Client: The target is Methyltransferase-like 26, with this sequence: MLCAAAAERNKEPISSVLRDCIEPSRPLKALEISSGSGQHIVHFAQAFKNVTWQPSDVDVQSISSIQAYRNHLKLDNVKSAIHLDASQSWENWSGFEPDSLDIVINLNMIHISPIACTKGLFKGAGVILKPQGLLLTYGPYSVNGVITPQSNVDFDYSLRQRNPEWGLRDVSFLNSLAEENGLFLQKMVDMPANNKCLLFRKESQV

The starting minibinder is: MRPDYDKMSSEELMARFRKILKRNKDPLMSKLFLLMLQVLQGKNPELRRRAIEIIEYGEANPGKRFTKEEMRRFLRLLGA

Backbone model:
């Protein structure tokens, strides 16, 4: 089982945001894209028993770690991890159907991946979420072209040195991408360590 | 008849604003939307009043897109 120190620090703050969004008694279905070690999804599964969680990743070590957490904690509301590459078309995401999920969660992927992963995330979430379904993203972002504070400026620079396709994405750009896919930014929540939760909703059919 | 904007929730106001700013490729629209969201999520009653004035203007002129000049004026009105 892999353990990321950052995941341990942010799991409860993110869980607190989700608590404000999740109806506690209705059965819900959730997909996590790029689950990494699995530390978040097992924490959420313990906190939200009415939600069935689908973890996913592209990395074999991550998938193995998720399975180890799931087996060790004996969580019956966590499905077996699947391989999912967000940069591919949603039709290739292991058989998801349109309008089938209540929640899509993506944590710490957008700034440390090529833009194709972000575009795929929003397009796929726009299709597979039910009307009024939630897309929650978490990480550091720029806002209207401005990166704050200085530590985020430094982090953005370091990411681009590691890979020129990486870097902090702008909330205005993400909302434009959301709207192209039938989603809209409902709320921004400031988080510890100069991060944000971005809460997008799928438009109601009118 | 003028809607009673002062009794609306921030969610209702944002829903009305989204209808005003439907699909627009202008980057100023995205900036204005984000600033409106921040204002309506916040607790500043003067900025909220200004946000309501923008929504009222947009609803009084149905079908009309905001011009770039109007969007710049609204950004300044909200403290950008």
């Amino acid at each position: 089982m892999l353990c990321a120190a950052a995941a341990e620090r942010n799991k409860e703050p993110i869980s607190s945001v989700l608590r404000d969004c999740i109806e506690p008694s209705r059965p819900l279905k959730a997909l996590e894209i790029s689950s990494g070690s699995g530390q978040h999804i097992v924490h959420f599964a313990q906190a939200f028993k009415n939600v069935t969680w689908q973890p996913s990743d592209v990395d074999v070590q991550s998938i193995s770690s998720i399975q180890a957490y799931r087996n060790h904690l004996k969580l019956d509301n966590v499905k077996s991890a699947i391989h999912l590459d967000a940069s591919q078309s949603w039709e290739n995401w292991s058989g998801f159907e349109p309008d089938s999920l209540d929640i899509v969660i993506n944590l710490n992927m957008i700034h440390i991946s090529p833009i194709a992963c972000t575009k795929g995330l929003f397009k796929g979430a726009g299709v597979i979420l039910k009307p009024q379904g939630l897309l929650l993203t978490y990480g550091p972002y720029s806002v209207n072209g401005v990166i704050t504070p200085q530590s985020n400026v430094d982090f953005d620079y370091s990411l681009r040195q590691r890979n020129p396709e990486w870097g902090l994405r702008d909330v205005s750009f993400l909302n434009s991408l959301a709207e192209e896919n039938g989603l809209f930014l409902q709320k921004m929540v400031d988080m510890p360590a100069n991060n944000k939760c971005l809460l997008f909703r799928k438009e109601s059919q009118v | 008849m003028r809607p009673d904007y002062d009794k609306m929730s921030s969610e209702e106001l944002m829903a009305r604003f989204r209808k005003i700013l439907k699909r627009n490729k202008d980057p100023l629209m995205s900036k204005l939307f984000l600033l409106m969201l921040q204002v309506l999520q916040g607790k500043n009653p003067e900025l909220r009043r200004r946000a309501i004035e923008i929504i009222e203007y947009g609803e009084a002129n149905p079908g009309k897109r905001f011009t770039k000049e109007e969007m710049r004026r609204f950004l300044r009105l909200l403290g950008a």

Consultant: Every structure and outcome here comes from prediction, with no binding measured.

Client: What does R18V+L37V do to the binder?

Consultant: It is predicted to bind worse. On the binder's first helix, Val18 still rests against the target's Phe184, as arginine did. On the second, Leu37 lay across the target's Leu185, Gln186 and Lys187, whereas Val37 reaches only Lys187. Shorter side chains may cover this strand less well, but either mutation could be responsible. The starting design remains the template.

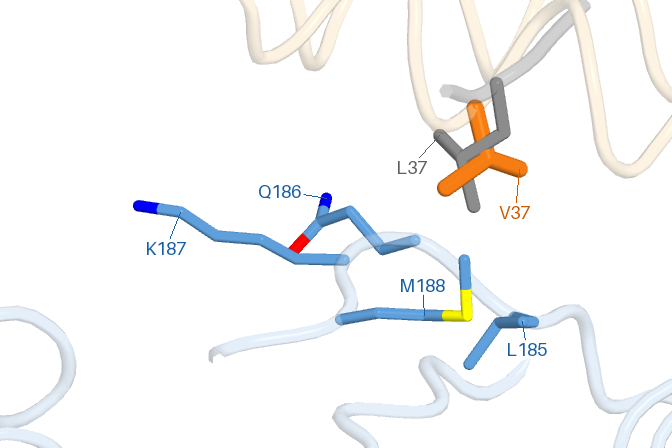
L37V beside target residues Leu185 to Met188, with the old side chain in gray, the new one in orange and the target's residues in blue. Here and below, any dashes link polar atoms that lie close in one sampled model; the description keeps to bonds found in a majority of the models.

Client: What about L37W?

Consultant: This mutant is predicted to bind far worse. Leucine's contacts along the target strand give way to an uncertain binding arrangement. Tryptophan is also hydrophobic, but its rigid double ring may be too bulky where the helix meets the strand.

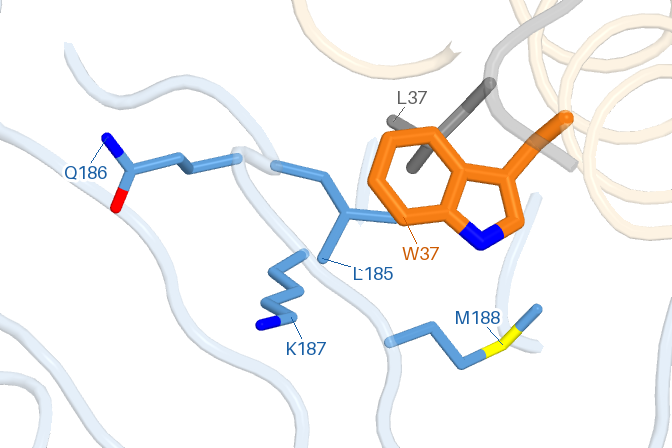
L37W with the target's Leu185, Gln186, Lys187 and Met188.

Client: And S30V, on the second helix?

Consultant: It is predicted to impair binding. The binder's Ser30 makes a hydrogen bond to Ser176 in a target helix. Valine has no hydroxyl to keep that bond and leans on the target's Ser172 instead, apparently a poor exchange.

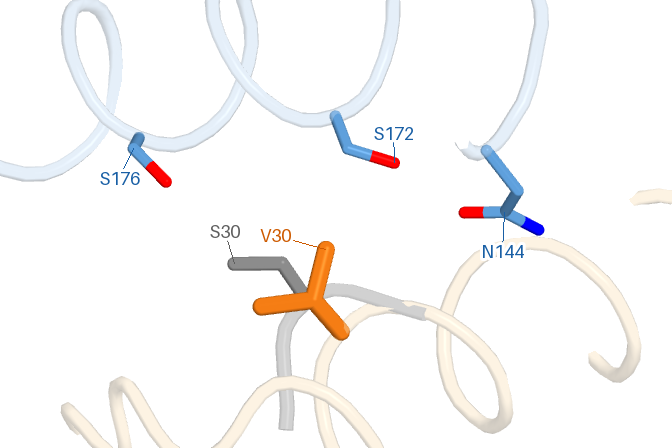
S30V near the target's Asn144, Ser172 and Ser176.

Client: How does S30M compare?

Consultant: S30M is predicted to improve binding, and it becomes the template. Methionine also gives up the hydrogen bond, but it lies along the target's Ser172, Asn175 and Ser176. Its long, flexible chain seems to cover a stretch of helix that valine cannot. Elsewhere, the binder's Arg18 gains a salt bridge to the target's Glu179 and a contact with Glu203, and the backbone of binder Lys31 hydrogen-bonds to target Asn144.

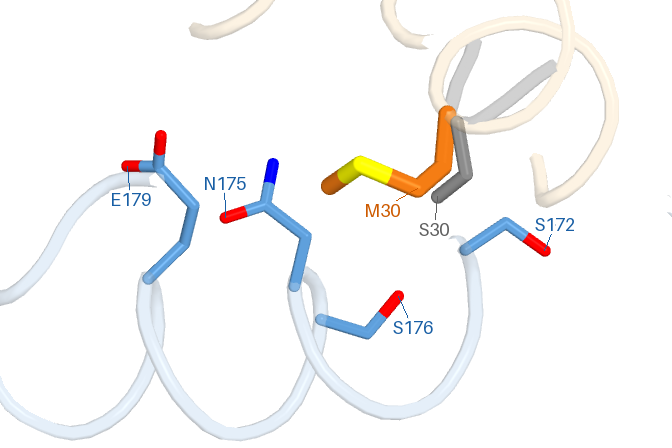
S30M alongside the target's Ser172, Asn175, Ser176 and Glu179.

Client: What happens with M30S+Q41E?

Consultant: Predicted binding is much worse, and the model cannot place the binder reliably. The mutant removes Met30's packing and alters Gln41, which touches the target's Lys187 and hydrogen-bonds to the backbone of Met188. The starting design has a defined interface with Ser30, so suspicion falls on Glu41 as well as the lost methionine. Glutamate lacks glutamine's hydrogen-bond donor, which may matter more than attraction to a nearby lysine.

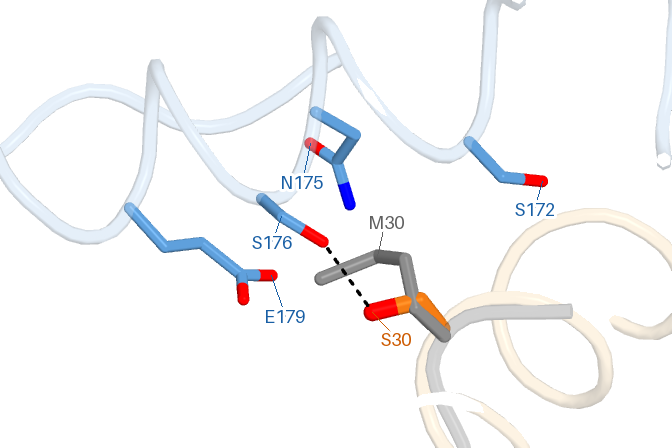
M30S with the target's Ser172, Asn175, Ser176 and Glu179.

Client: What does F33Y give?

Consultant: It is predicted to bind about as well as the template, so it is not kept. The binder's Phe33 only grazes the target's Asn175 and Leu185. Tyrosine sits against Asn175 and adds a hydrogen bond to the Leu185 backbone. Those contacts look favorable, yet bring no clear gain here.

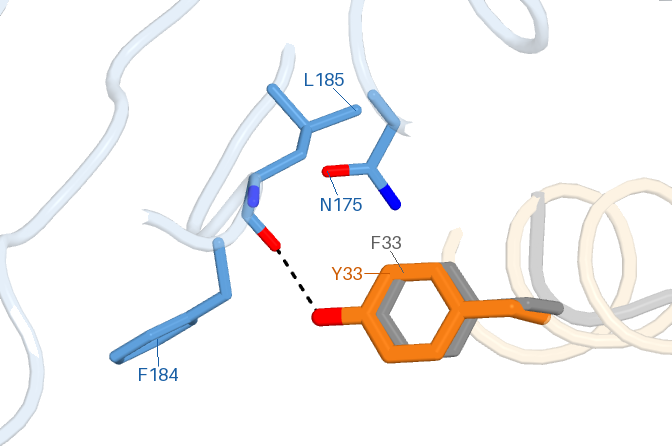
F33Y beside the target's Asn175, Phe184 and Leu185.

Client: And L37E?

Consultant: It is predicted to impair binding severely, leaving no dependable model of the complex. In the template, Leu37 presses against the target's Leu185 and Gln186. Glutamate there would probably have to shed water from its charge without an adequate partner in return.

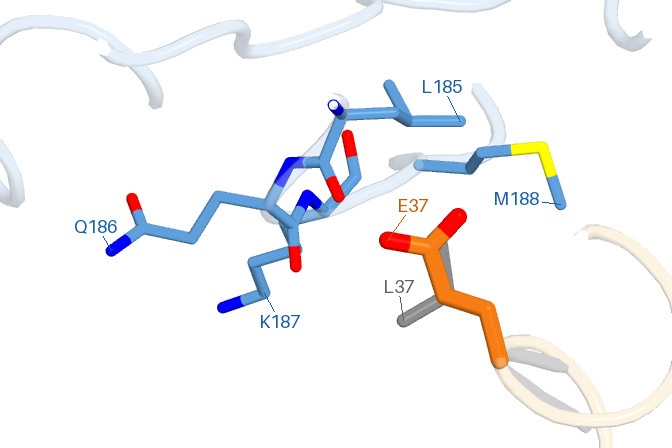
L37E, laid onto the template's pose, with target residues Leu185 to Met188.

Client: How does M30Q+L34N fare?

Consultant: This pair is predicted to bind far worse, with the binder's position unresolved. Met30 covered the target helix, while Leu34 nestled among the target's Val143, Asn144, Val171, Ser172 and Met188. Replacing both with polar amides probably weakens hydrophobic packing, though the cost cannot be divided between them.

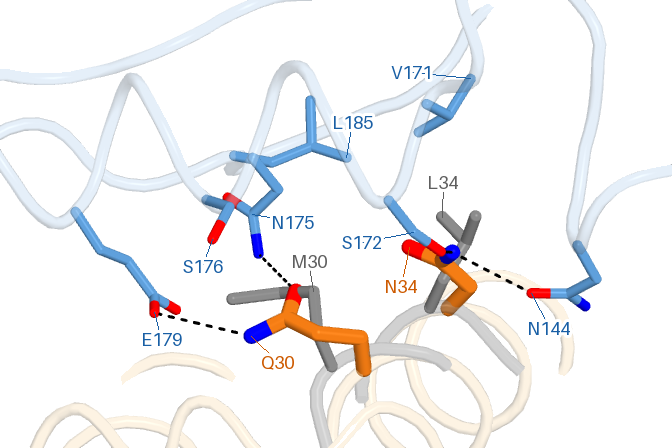
M30Q+L34N with target residues including Asn144, Val171, Ser172, Asn175 and Ser176.

Client: What about R18K, on the first helix?

Consultant: It is predicted to bind much worse, and no trustworthy pose emerges. The template's Arg18 forms salt bridges with the target's Glu179 and Glu203 and lies against Phe184. Lysine keeps the charge but lacks arginine's broad, flat tip, which may suit that aromatic surface. The contacts do not fully explain so large a loss.

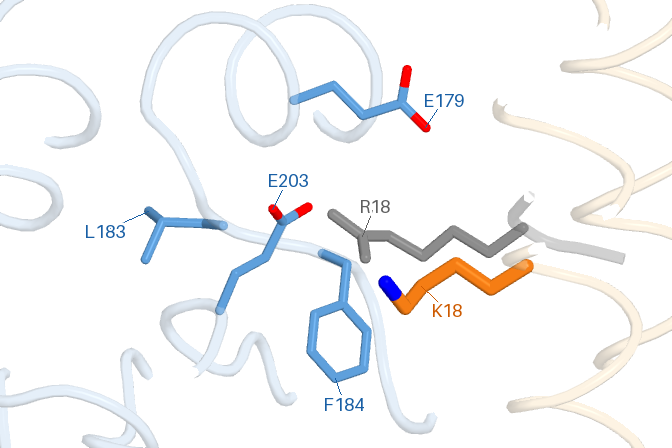
R18K near the target's Glu179, Leu183, Phe184 and Glu203.

Client: And L21K?

Consultant: That mutant is predicted to bind better and becomes the template. The binder's Leu21 scarcely reaches the target's Glu179, whereas lysine makes a salt bridge with it, a natural match for an acidic neighbor. Binder Leu37 also gains contact with target Met188. Meanwhile Arg18 loses its links to Glu179 and Glu203, so those particular salt bridges appear dispensable in this mutant.

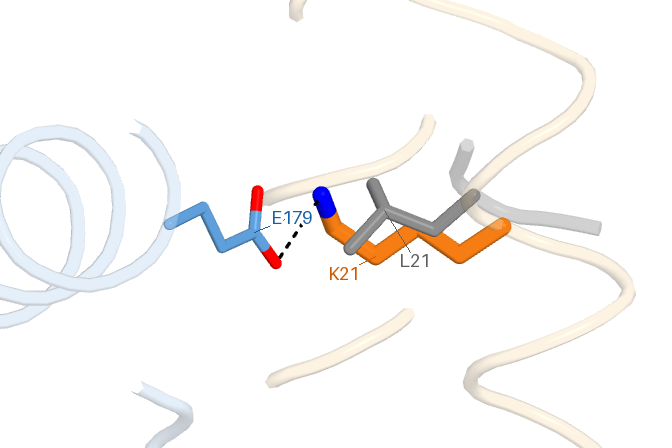
L21K facing the target's Glu179.

Client: What does E11D do?

Consultant: Predicted binding is essentially unchanged, and the template stays. Glu11, on the binder's first helix, hydrogen-bonds to the target's Gln186. Aspartate is one carbon shorter and only brushes it, suggesting that this bond contributes little.

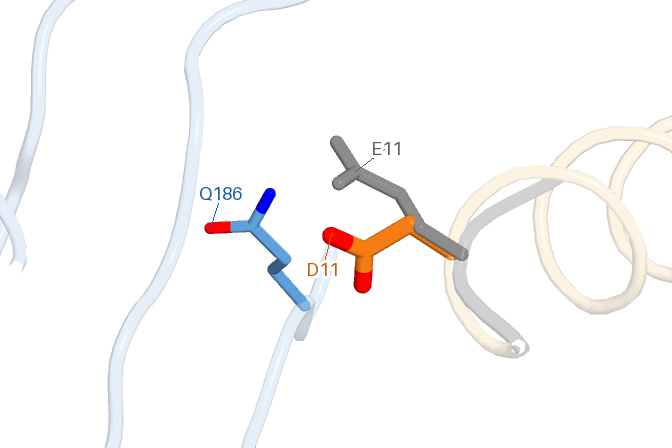
E11D next to the target's Gln186.

Client: And E11D+F33Y together?

Consultant: The pair is predicted to improve binding, and both mutations enter the template. Asp11 again gives up the hydrogen bond to the target's Gln186, while Tyr33 replaces phenylalanine's faint contacts with a hydrogen bond to the target's Leu185 backbone. Since E11D alone changes little on the same template, tyrosine plausibly helps. However, F33Y made no clear difference before Lys21 was present, so its benefit may depend on the other mutations.

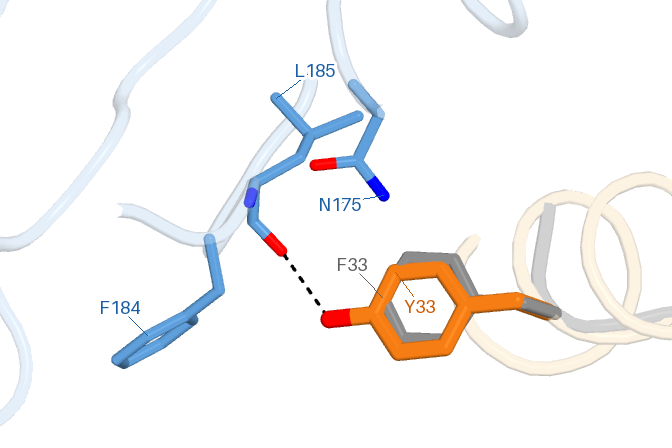
F33Y with the target's Asn175, Phe184 and Leu185.

Client: What happens with L37H?

Consultant: It is predicted to bind far worse. Leu37 spans the target's Leu185, Gln186 and Met188, but histidine keeps only Met188, and binder Met30 slips off target Ser176. New salt bridges, from binder Asp11 to target Lys187 and binder Arg18 to target Glu203, do not compensate. A polar ring seems ill suited to this spot.

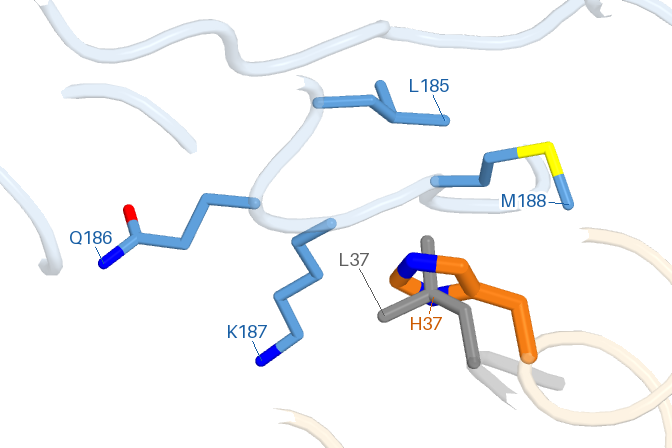
L37H against target residues Leu185 to Met188.

Client: How does L37V do by itself?

Consultant: Its predicted binding is about level with the template, which keeps leucine. Valine makes only glancing contact with target residues Leu185 to Met188, yet is tolerated. A compact aliphatic side chain may therefore matter more than extensive contact. This hints that R18V caused the loss in R18V+L37V, although the template has changed since then.

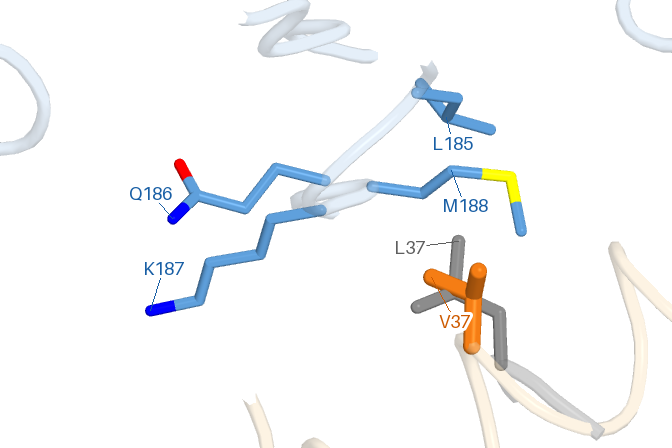
L37V with the target's Leu185, Gln186, Lys187 and Met188.

Client: What about M30T+Y33A?

Consultant: These mutations are predicted to impair binding greatly. Thr30 retains the target's Ser172 but loses Asn175 and Ser176, resembling valine at that position. Ala33 loses tyrosine's hydrogen bond to the target's Leu185 backbone and has no lasting contact. Binder Leu34 picks up target Val143 and Met188, while Leu37 loses Met188. Both shortened side chains probably leave gaps, but their effects cannot be separated.

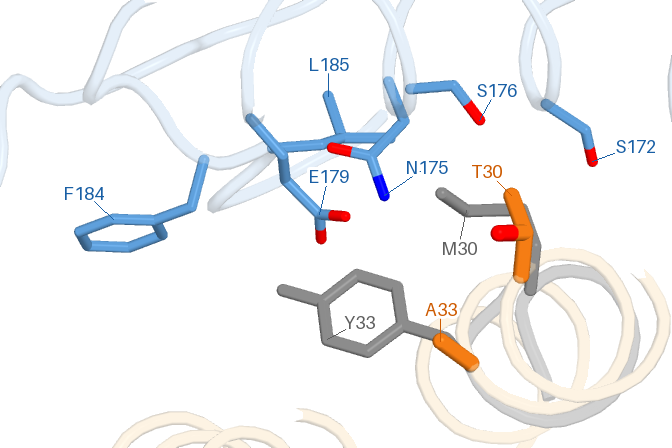
M30T+Y33A with target residues including Ser172, Asn175, Ser176 and Leu185.

Client: And K31E+L37K?

Consultant: The mutant is predicted to bind far worse, with no reliable placement on the target. It reverses the charge of Lys31, which rests on the target's loop residue Asn144, and puts a charge where Leu37 meets the target strand. The result with Glu37 makes Lys37 a reasonable suspect, but Glu31 may contribute too.

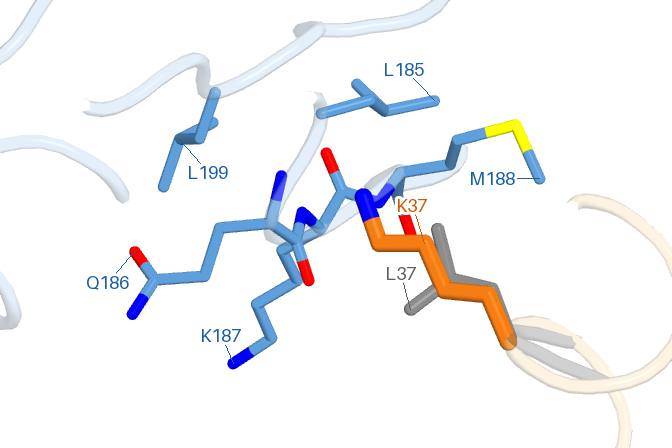
L37K, laid onto the template's pose, near target residues Leu185 to Met188 and Leu199.

Client: What does L34Q change?

Consultant: It is predicted to bind much worse. The binder's Leu34 fits against the target's Val171 and Ser172. Glutamine forms hydrogen bonds to the target's Asn144 and Ser172, including the Ser172 backbone, but loses Val171. The new bonds may merely replace ones made with water, while hydrophobic contact is sacrificed. That also fits the result with M30Q+L34N.

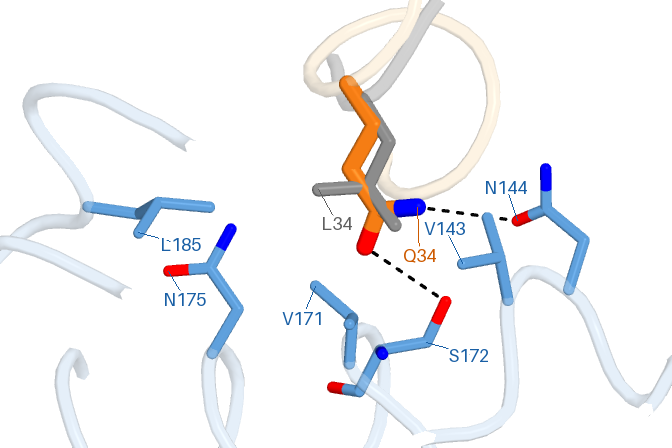
L34Q among target residues including Val143, Asn144, Val171 and Ser172.

Client: And K31N?

Consultant: It is predicted to leave binding much the same, and is not adopted. Like lysine, Asn31 sits against the target's Asn144, and it adds a backbone hydrogen bond there. A positive charge seems unnecessary at this binder position.

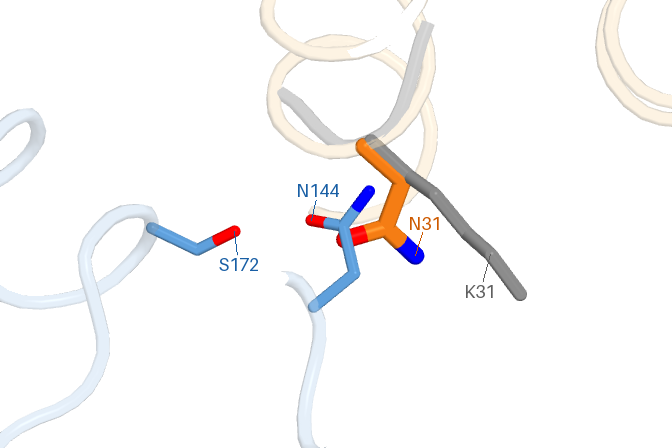
K31N beside the target's Asn144 and Ser172.

Client: Which design comes out best overall?

Consultant: The one carrying E11D+L21K+S30M+F33Y. It is predicted to bind far better than the starting design, with a confidently modelled interface. Its sequence is: MRPDYDKMSSDELMARFRKIKKRNKDPLMMKLYLLMLQVLQGKNPELRRRAIEIIEYGEANPGKRFTKEEMRRFLRLLGA

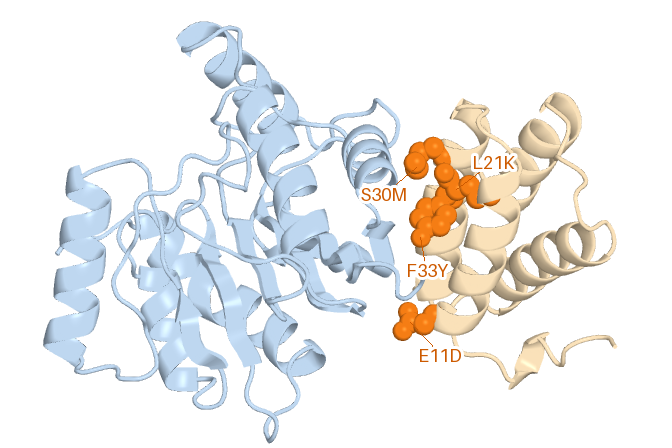
The whole final complex, with the target in pale blue, the binder in pale orange and the side chains that differ from the start as orange spheres.

Client: So what does this target want from a binder?

Consultant: The predictions favor a second helix with well-fitted, largely hydrophobic side chains. Binder position 30 prefers long, flexible methionine along the target's Ser172, Asn175 and Ser176. Position 34 favors leucine against the target's Val171 and Ser172. Position 37 needs a compact aliphatic residue over the strand from Leu185 to Met188, with leucine retained and valine tolerated.

Around these, the predictions favor polar contacts. Binder Tyr33 and Gln41 hydrogen-bond to the target backbone at Leu185 and Met188 respectively, though tyrosine's gain appears only in combination. On the first helix, Arg18 is best kept against target Phe184, and Lys21 pairs with target Glu179. Binder Lys22 also pairs with target Glu203, and binder Gln38 touches target Met188, but no mutant tests either. Positions 11 and 31 look more forgiving.

The predictions argue against charges or rings at binder position 37, polar amides at 34, short branched side chains at 30, lysine at 18 and probably glutamate at 41. They also discourage trading hydrophobic fit in the middle of this interface for extra hydrogen bonds or salt bridges.